# Reshaping a minibinder against a Leptospira glycosyltransferase family protein

The target is the glycosyltransferase family 28 N-terminal domain-containing protein of Leptospira interrogans.

Target sequence, possibly a single domain: MKSIVIVAGGTGGHISPGVALAEVLTELKEKIGYENLYLYSLVRNKNNPDLEQAPCPVLWHNLPPLSSNFFLFPIRYTIQIIKTFFIFKKLNIDVVIGMGGYSTVSSILYGIFFRKKSICVNKIQFQEM

Starting 67-residue minibinder: DDEEIAEEMFRRMYEAAEEKAKKEPGDEEEWVKALAEIAFIAINLYFVRRRANGDDGEEVAYVTVYD

The two are predicted to dock like this:
């Protein structure tokens, strides 16, 4: 049985679509046939209403903001990569769905390192003319 | 209207992706591709509905599968 994580961190623009996807996957669980579904988000988004009403468990991690100290950012980011690898291996994550942003990097690296499939969502914004 | 047409088109695509996922449950590559199609549909429907609720701008998602 396959387990799925939706990585929806960073900003609200990534969180809401990620939760919407989680709602669809929860609705379709029996047809798709996955074992577990998780959302993976940043601790600073803990009070986001969409995450509070999420249809599946939410896992939390703590990435430094991009405005962080230049010398400490790589160290703290690396620690979070290691924590992500540990959590995803513990939960036997087979598929990573990244909603985009710098917060998805550690999860995509997990997929590369452990040879798991990754689905990356990219968006294109059009302006009205 | 265009938003109702888009929702119906995505609903039909959902049904096709669901059937594909069920028909070959043991083939990991095809299963992941079906999952990616479902994700593509779900996310684009989210953006269509957001625009219908008064948000300006048009956002479209595309999905890439990596080994």
């Amino acid at each position: 049985m396959k387990s799925i994580v939706i990585v929806a961190g960073g900003t609200g623009g990534h969180i809401s679509p990620g939760v919407a996807l989680a709602e669809v996957l929860t609705e379709l669980k029996e047809k798709i046939g996955y074992e577990n579904l998780y959302l993976y988000s940043l601790v600073r988004n803990k009070n986001n209403p969409d995450l509070e009403q999420a249809p599946c468990p939410v896992l939390w991690h703590n990435l430094p903001p991009l405005s962080s100290n230049f010398f400490l950012f790589p160290i703290r980011y690396t620690i979070q990569i290691i924590k992500t690898f540990f959590i995803f291996k513990k939960l036997n994550i087979d598929v990573v769905i990244g909603m985009g942003g710098y917060s998805t990097v550690s999860s995509i690296l997990y997929g590369i390192f452990f040879r798991k499939k990754s689905i990356c969502v990219n968006k294109i914004q059009f302006q009205e003319m | 209207d265009d938003e109702e047409i888009a929702e119906e088109m995505f609903r039909r695509m959902y049904e096709a992706a669901e059937e594909k996922a069920k028909k070959e449950p043991g083939d990991e590559e095809e299963w992941v591709k079906a999952l990616a199609e479902i994700a593509f549909i779900a996310i684009n429907l989210y953006f269509v509905r957001r625009r219908a609720n008064g948000d300006d701008g048009e956002e479209v998602a595309y999905v890439t599968v990596y080994d």

Structures and outcomes alike are computed rather than measured, with each swap's effect inferred from how a prediction model rates the interface.

## The second helix and the paired strand

Trial 1 makes the binder swap Y46V, which is expected to reduce affinity. Y46, in the second helix, rests against target S16, P17 and A20. Valine may be too short to cover this patch, but the variant cannot be placed reliably, so its contacts are unknown. The starting design remains the incumbent, the best so far.

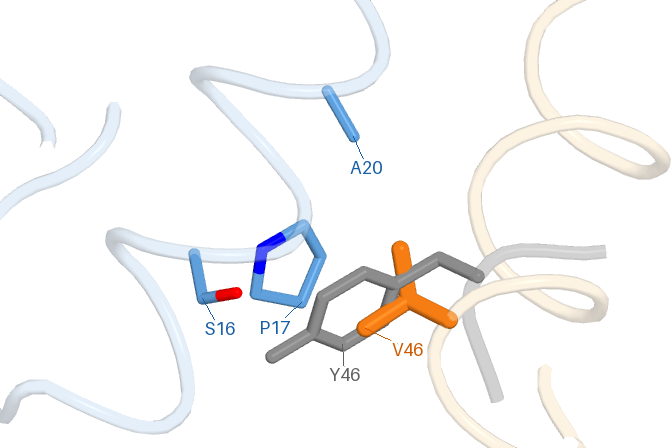
Y46V beside target S16, P17 and A20, with the old side chain gray, the new one orange and target residues blue. Each close-up shows one of several predicted models, with close polar atoms joined by dashes; only those that persist from model to model count as bonds in the text.

Trial 2 combines K20F, Y62T and Y66F, and the predicted effect is positive. In the first helix, K20 has no lasting partner, whereas F20 reaches target I32, plausibly burying more hydrophobic surface. On the binder's strand, T62 gives up packing against target N122 and I124, but both strand positions keep their backbone hydrogen bonds. All three swaps carry forward, sharing the credit.

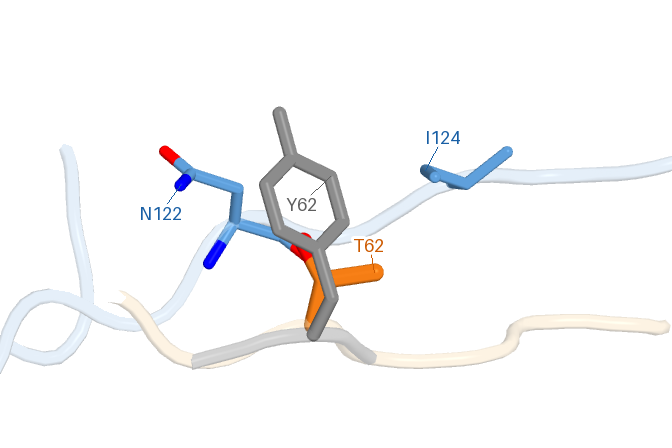
Y62T with target N122 and I124.

Trial 3, E58N with V65I, scores above the incumbent. Loop residue 58 already pairs its backbone with target F126. Asparagine adds hydrogen bonds to target Q125 and the F126 backbone and lies against both residues, perhaps because an amide can donate as well as accept. I65, like valine, only grazes target S118 and I119. Both swaps are kept.

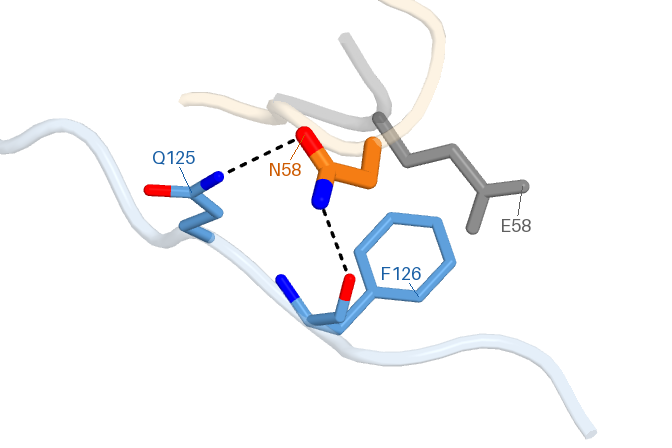
E58N with target Q125 and F126.

Trial 4 pairs A42D with Y46Q and is predicted to be severely damaging. In the second helix, A42 touches target V24, while D42 meets target L21 and hydrogen-bonds to its backbone. Q46 retains only target A20 from tyrosine's patch. A carboxylate among nonpolar groups and the missing ring could both contribute.

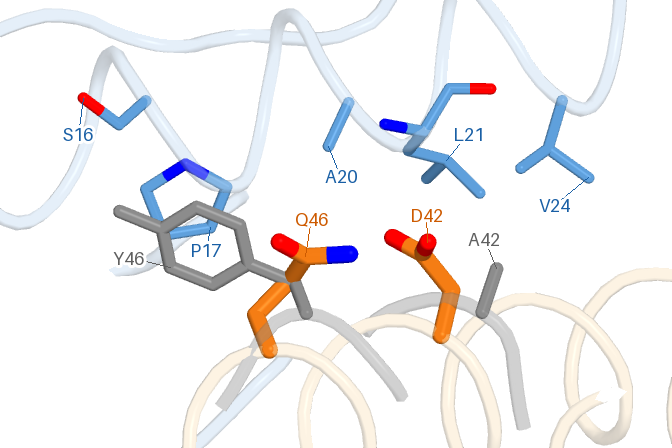
A42D and Y46Q with target S16, P17, A20, L21 and V24.

Trial 5, W31V, scores far below the incumbent. W31, early in the second helix, spreads across target K2, I4, I32, Y34 and V95 and hydrogen-bonds to the I32 backbone. Valine reaches only target K2, and binder L35 loses target L25 and I119. This lone swap suggests that the site needs the broad indole, possibly along with its hydrogen bond.

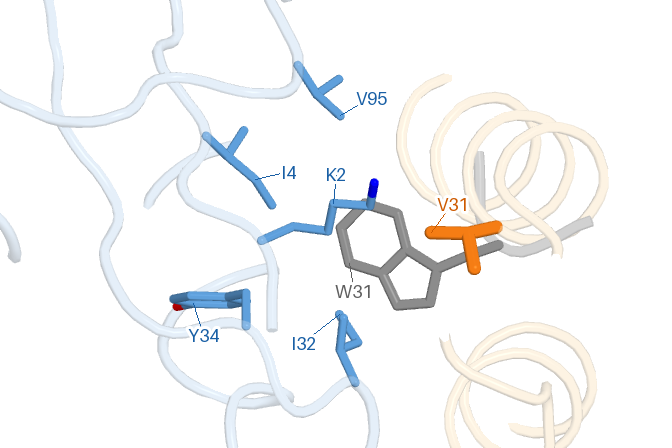
W31V among target K2, I4, I32, Y34 and V95.

Trial 6 introduces F66N, which is predicted to be tolerated, with no clear gain. In the incumbent, F66 leans on target I112. Asparagine loses that contact but preserves the backbone bond to target S118, so pairing may matter more than the side chain at this end of the strand. F66 stays.

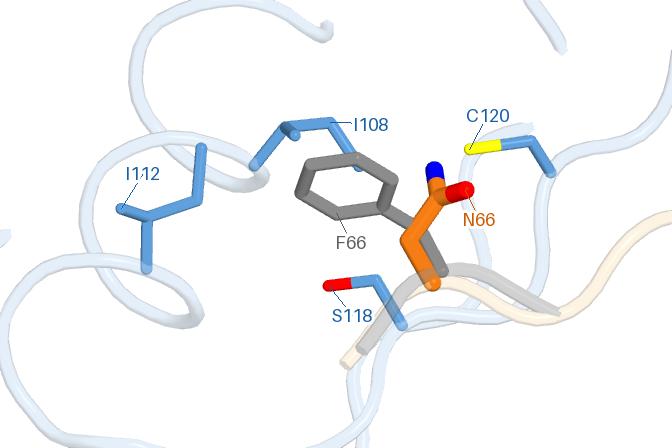
F66N near target I108, I112, S118 and C120.

## Contacts along the target's helical face

Trial 7 brings together E18D, L45T and Y46S, and is computed to be unfavorable. D18, in the first helix, keeps the salt bridge to target K31 but loses the accompanying packing. Position 45 has no stable partner in either form. S46 merely brushes target P17 and A20, making poor coverage of that patch a plausible cause.

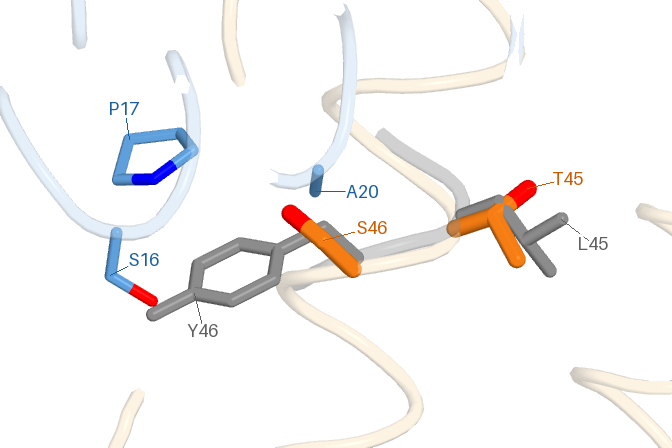
Y46S and L45T with target S16, P17 and A20.

Trial 8, A21D, scores about level with the incumbent. This first-helix position exchanges nonpolar contact with target K31 for a salt bridge. The attraction may only just repay the cost of stripping water from the two charges. A21 is retained.

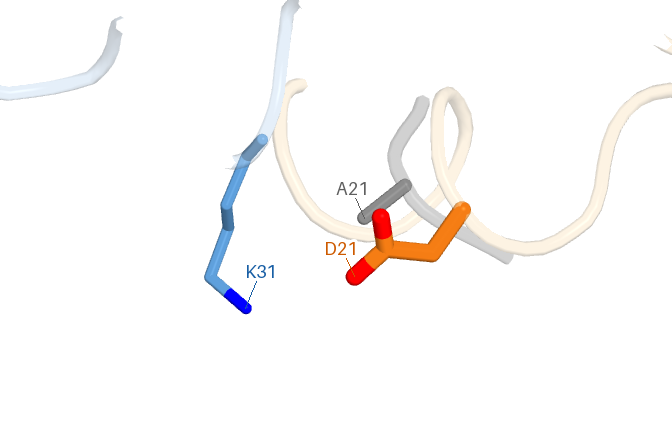
A21D beside target K31.

Trial 9 couples E18D with Y46H and is expected to enhance affinity. D18 again bridges to target K31. H46 covers target S16, P17 and A20 as tyrosine does, and adds a hydrogen bond to S16. Set beside the valine, glutamine and serine variants, this suggests that a flat ring with a polar edge suits the patch, although histidine is not tested alone. Both swaps enter the incumbent.

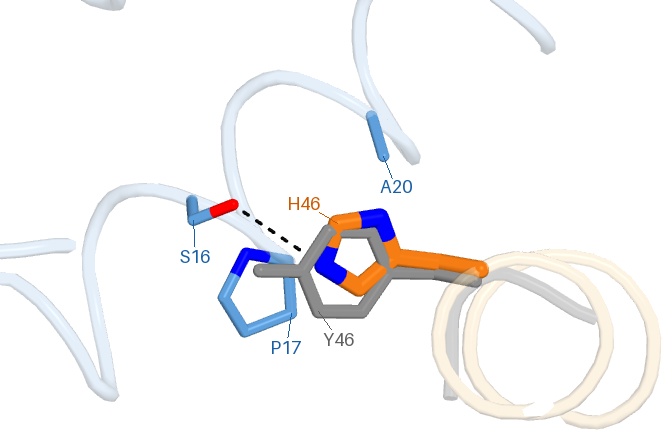
Y46H with target S16, P17 and A20.

## The hydrophobic center and its rim

Trial 10 makes L35I, a swap predicted to be advantageous. This second-helix residue keeps target I4 and I119 while trading target L25 for I32, and binder Y14 and D18 gain packing on target E27 and K31, respectively. Since leucine and isoleucine are isomers, the benefit probably reflects shape. I35 carries forward.

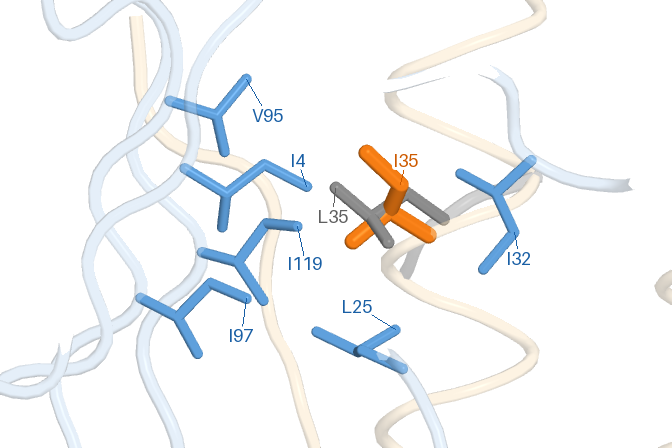
L35I among target I4, L25, I32, V95, I97 and I119.

Trial 11 tests W31R with L45T, and the predicted effect is strongly negative. Arginine preserves the hydrogen bond to the target I32 backbone, but loses target I4, Y34 and V95 and puts positive charge near target K2. T45 again finds no lasting partner. The hydrogen bond apparently cannot stand in for tryptophan's packing.

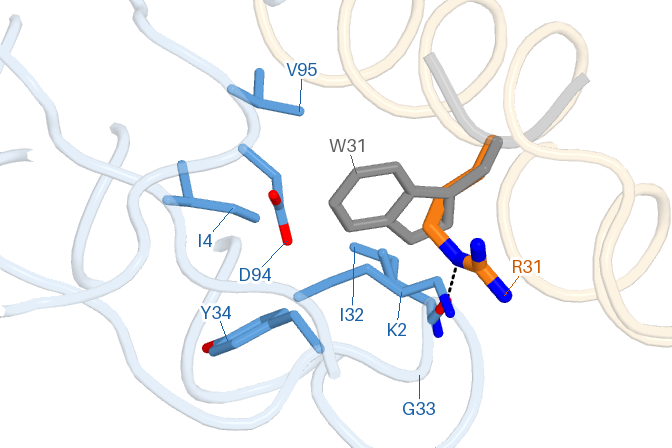
W31R with target K2, I4, I32, Y34 and V95.

Trial 12, I43V plus E59P, is expected to reduce affinity sharply. I43, in the second helix, spans target L21, M99 and V121, whereas the shorter valine reaches only V121. On the strand, P59 touches target K123 and Q125 but lacks glutamate's salt bridge to K123. Thinner packing, proline's constraint on the backbone, or both could be responsible.

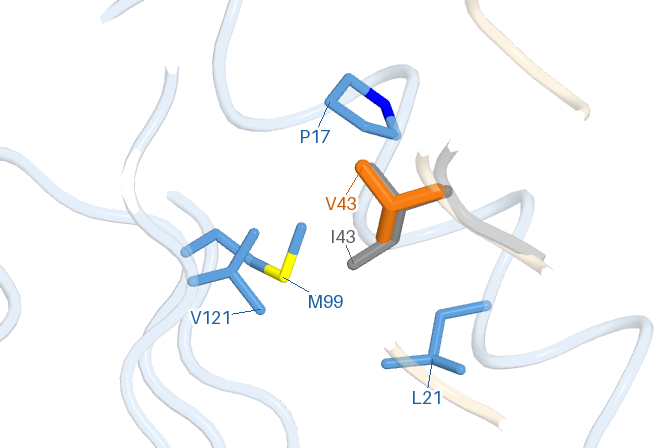
I43V with target P17, L21, M99 and V121.

Trial 13 combines D18Y and E28K and scores far below the incumbent. Y18 replaces the salt bridge to target K31 with a hydrogen bond to its backbone and packing against target K31 and I32. Position 28, previously unengaged in the second helix, now bridges to target D94 but also approaches the like charge of target K116. Those electrostatic costs may outweigh the new contacts, though neither swap is isolated.

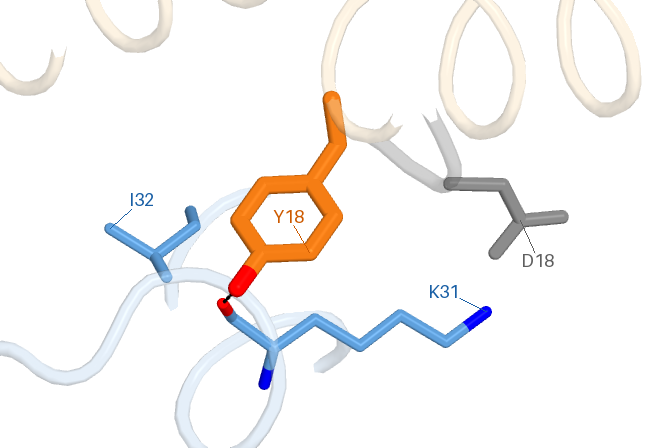
D18Y beside target K31 and I32, with the old binder overlaid on the new pose.

## The strand's ends and the start of the second helix

Trial 14, E59V, is computed to be favorable. Glutamate forms a salt bridge with target K123 and touches target Q125, while valine simply rests against K123. Neighboring binder N58 gains a backbone hydrogen bond to target Q125. Valine's branched side chain favors extended backbones, which may steady the start of the strand. V59 joins the incumbent.

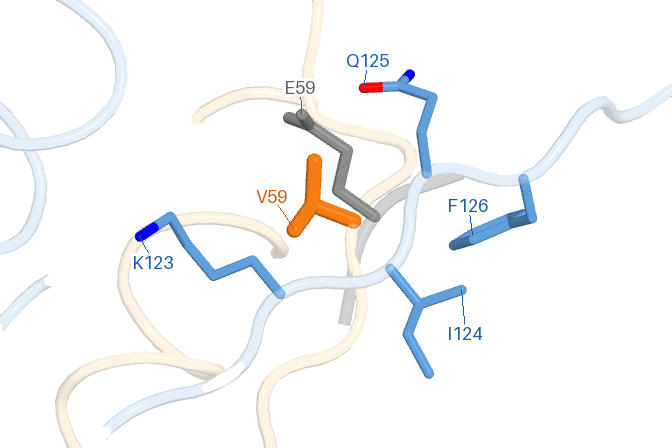
E59V with target K123, I124, Q125 and F126.

Trial 15 joins W31R to V59P and is predicted to be highly damaging. R31 holds the hydrogen bond to the target I32 backbone but none of tryptophan's packing, and P59 loses target K123. As in trial 11, binder I35 parts from target I4 and binder I43 from target L21, suggesting a disturbance along the second helix.

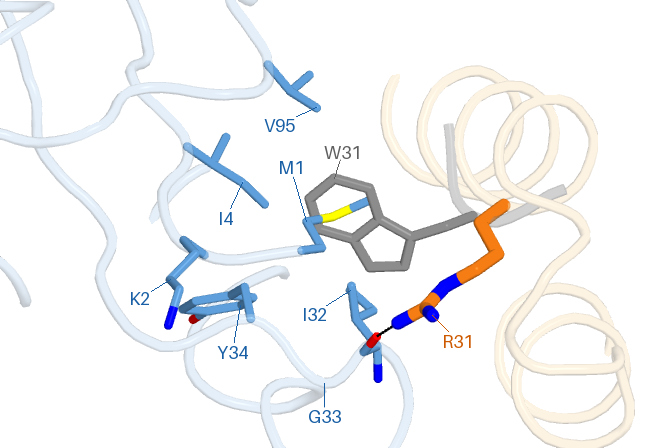
W31R near target M1, K2, I4, I32, Y34 and V95.

Trial 16 applies G26D, R49E and V59L, with a negative predicted effect. Neither loop position 26 nor second-helix position 49 engages the target steadily, before or after. L59 contacts target Q125 instead of K123, and the backbone hydrogen bond from binder N58 to Q125 disappears. Leucine may support the strand less well than valine, but the added negative charge could also matter.

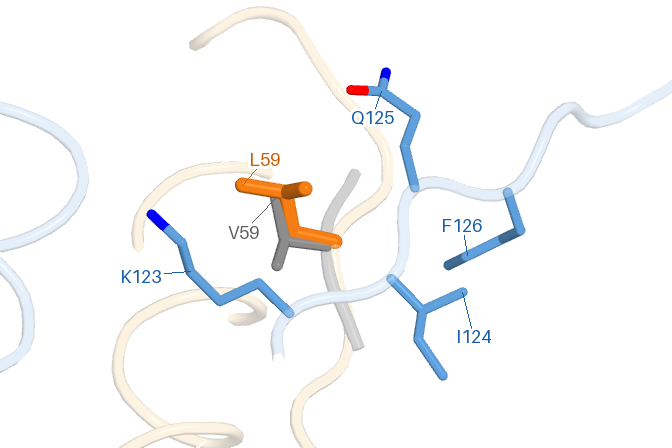
V59L with target K123, I124, Q125 and F126.

Trial 17, comprising A21D, V32T and V59L, is computed to be very unfavorable. D21 touches target K31 as alanine does, and the changes around L59 recur. T32, in the second helix, keeps valine's contacts with target K117 and I119. Its hydroxyl may be costly beside a hydrophobic side chain, but the contacts do not explain so large a drop.

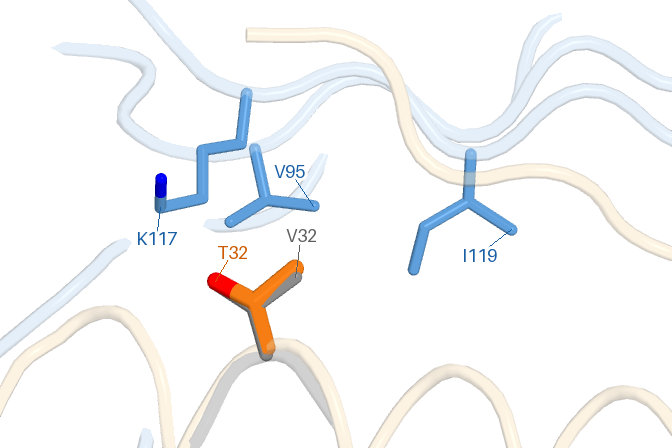
V32T with target V95, K117 and I119.

Trial 18 pairs W31R with D67N and is expected to reduce affinity greatly. Of tryptophan's partners, R31 keeps only target K2, and binder I35 and I43 again lose target I4 and L21. At the binder's C-terminus, N67 still touches target K117 but forfeits the salt bridge. The earlier swaps at position 31 point to losing tryptophan as the likelier cause. The incumbent stands.

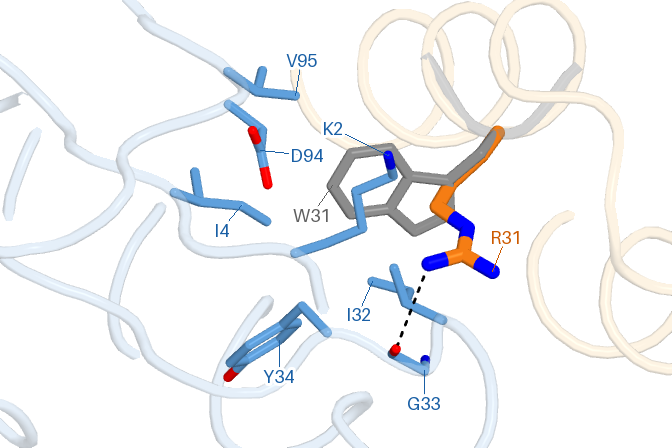
W31R among target K2, I4, I32, Y34, D94 and V95.

## The complete interface

The best design overall emerges from trial 14 and scores far above the start in the predictions. It carries E18D, K20F, L35I, Y46H, E58N, E59V, Y62T, V65I and Y66F.

Final sequence: DDEEIAEEMFRRMYEAADEFAKKEPGDEEEWVKAIAEIAFIAINLHFVRRRANGDDGNVVATVTIFD

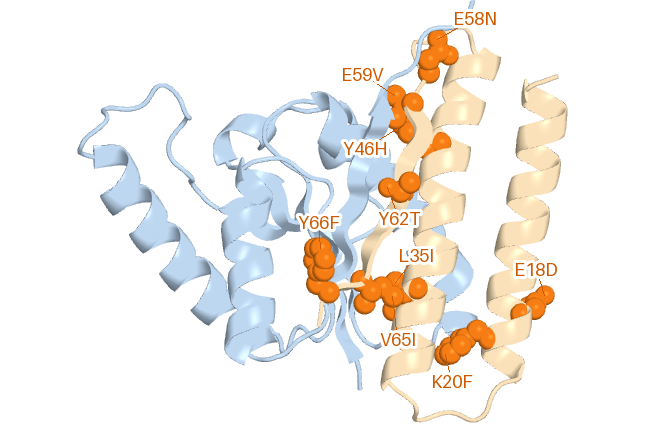
The final complex, with the target pale blue, the binder pale orange and side chains that differ from the start as orange spheres.

Against this target, the predictions favor a second helix with a closely fitted hydrophobic face: tryptophan at binder position 31, isoleucine over leucine at 35 and, less certainly, valine at 32, alanine at 42 and isoleucine at 43. Position 46 appears to need a ring, with histidine also offering a hydrogen bond to target S16. On the first helix, the favored designs place an acid at 18 beside target K31 and phenylalanine at 20 against target I32.

The modelled strand pairs through the backbones of binder residues 60, 62, 64 and 66, and tolerates losing the ring at 66. At its entrance, the predictions favor valine at 59 and probably asparagine at 58.

They argue against a small or positively charged residue at 31 and against removing the ring at 46. On the evidence of combined swaps only, they also discourage proline or leucine at 59, polar groups at 32 or 42, a shorter side chain at 43, and tyrosine at 18 together with lysine at 28.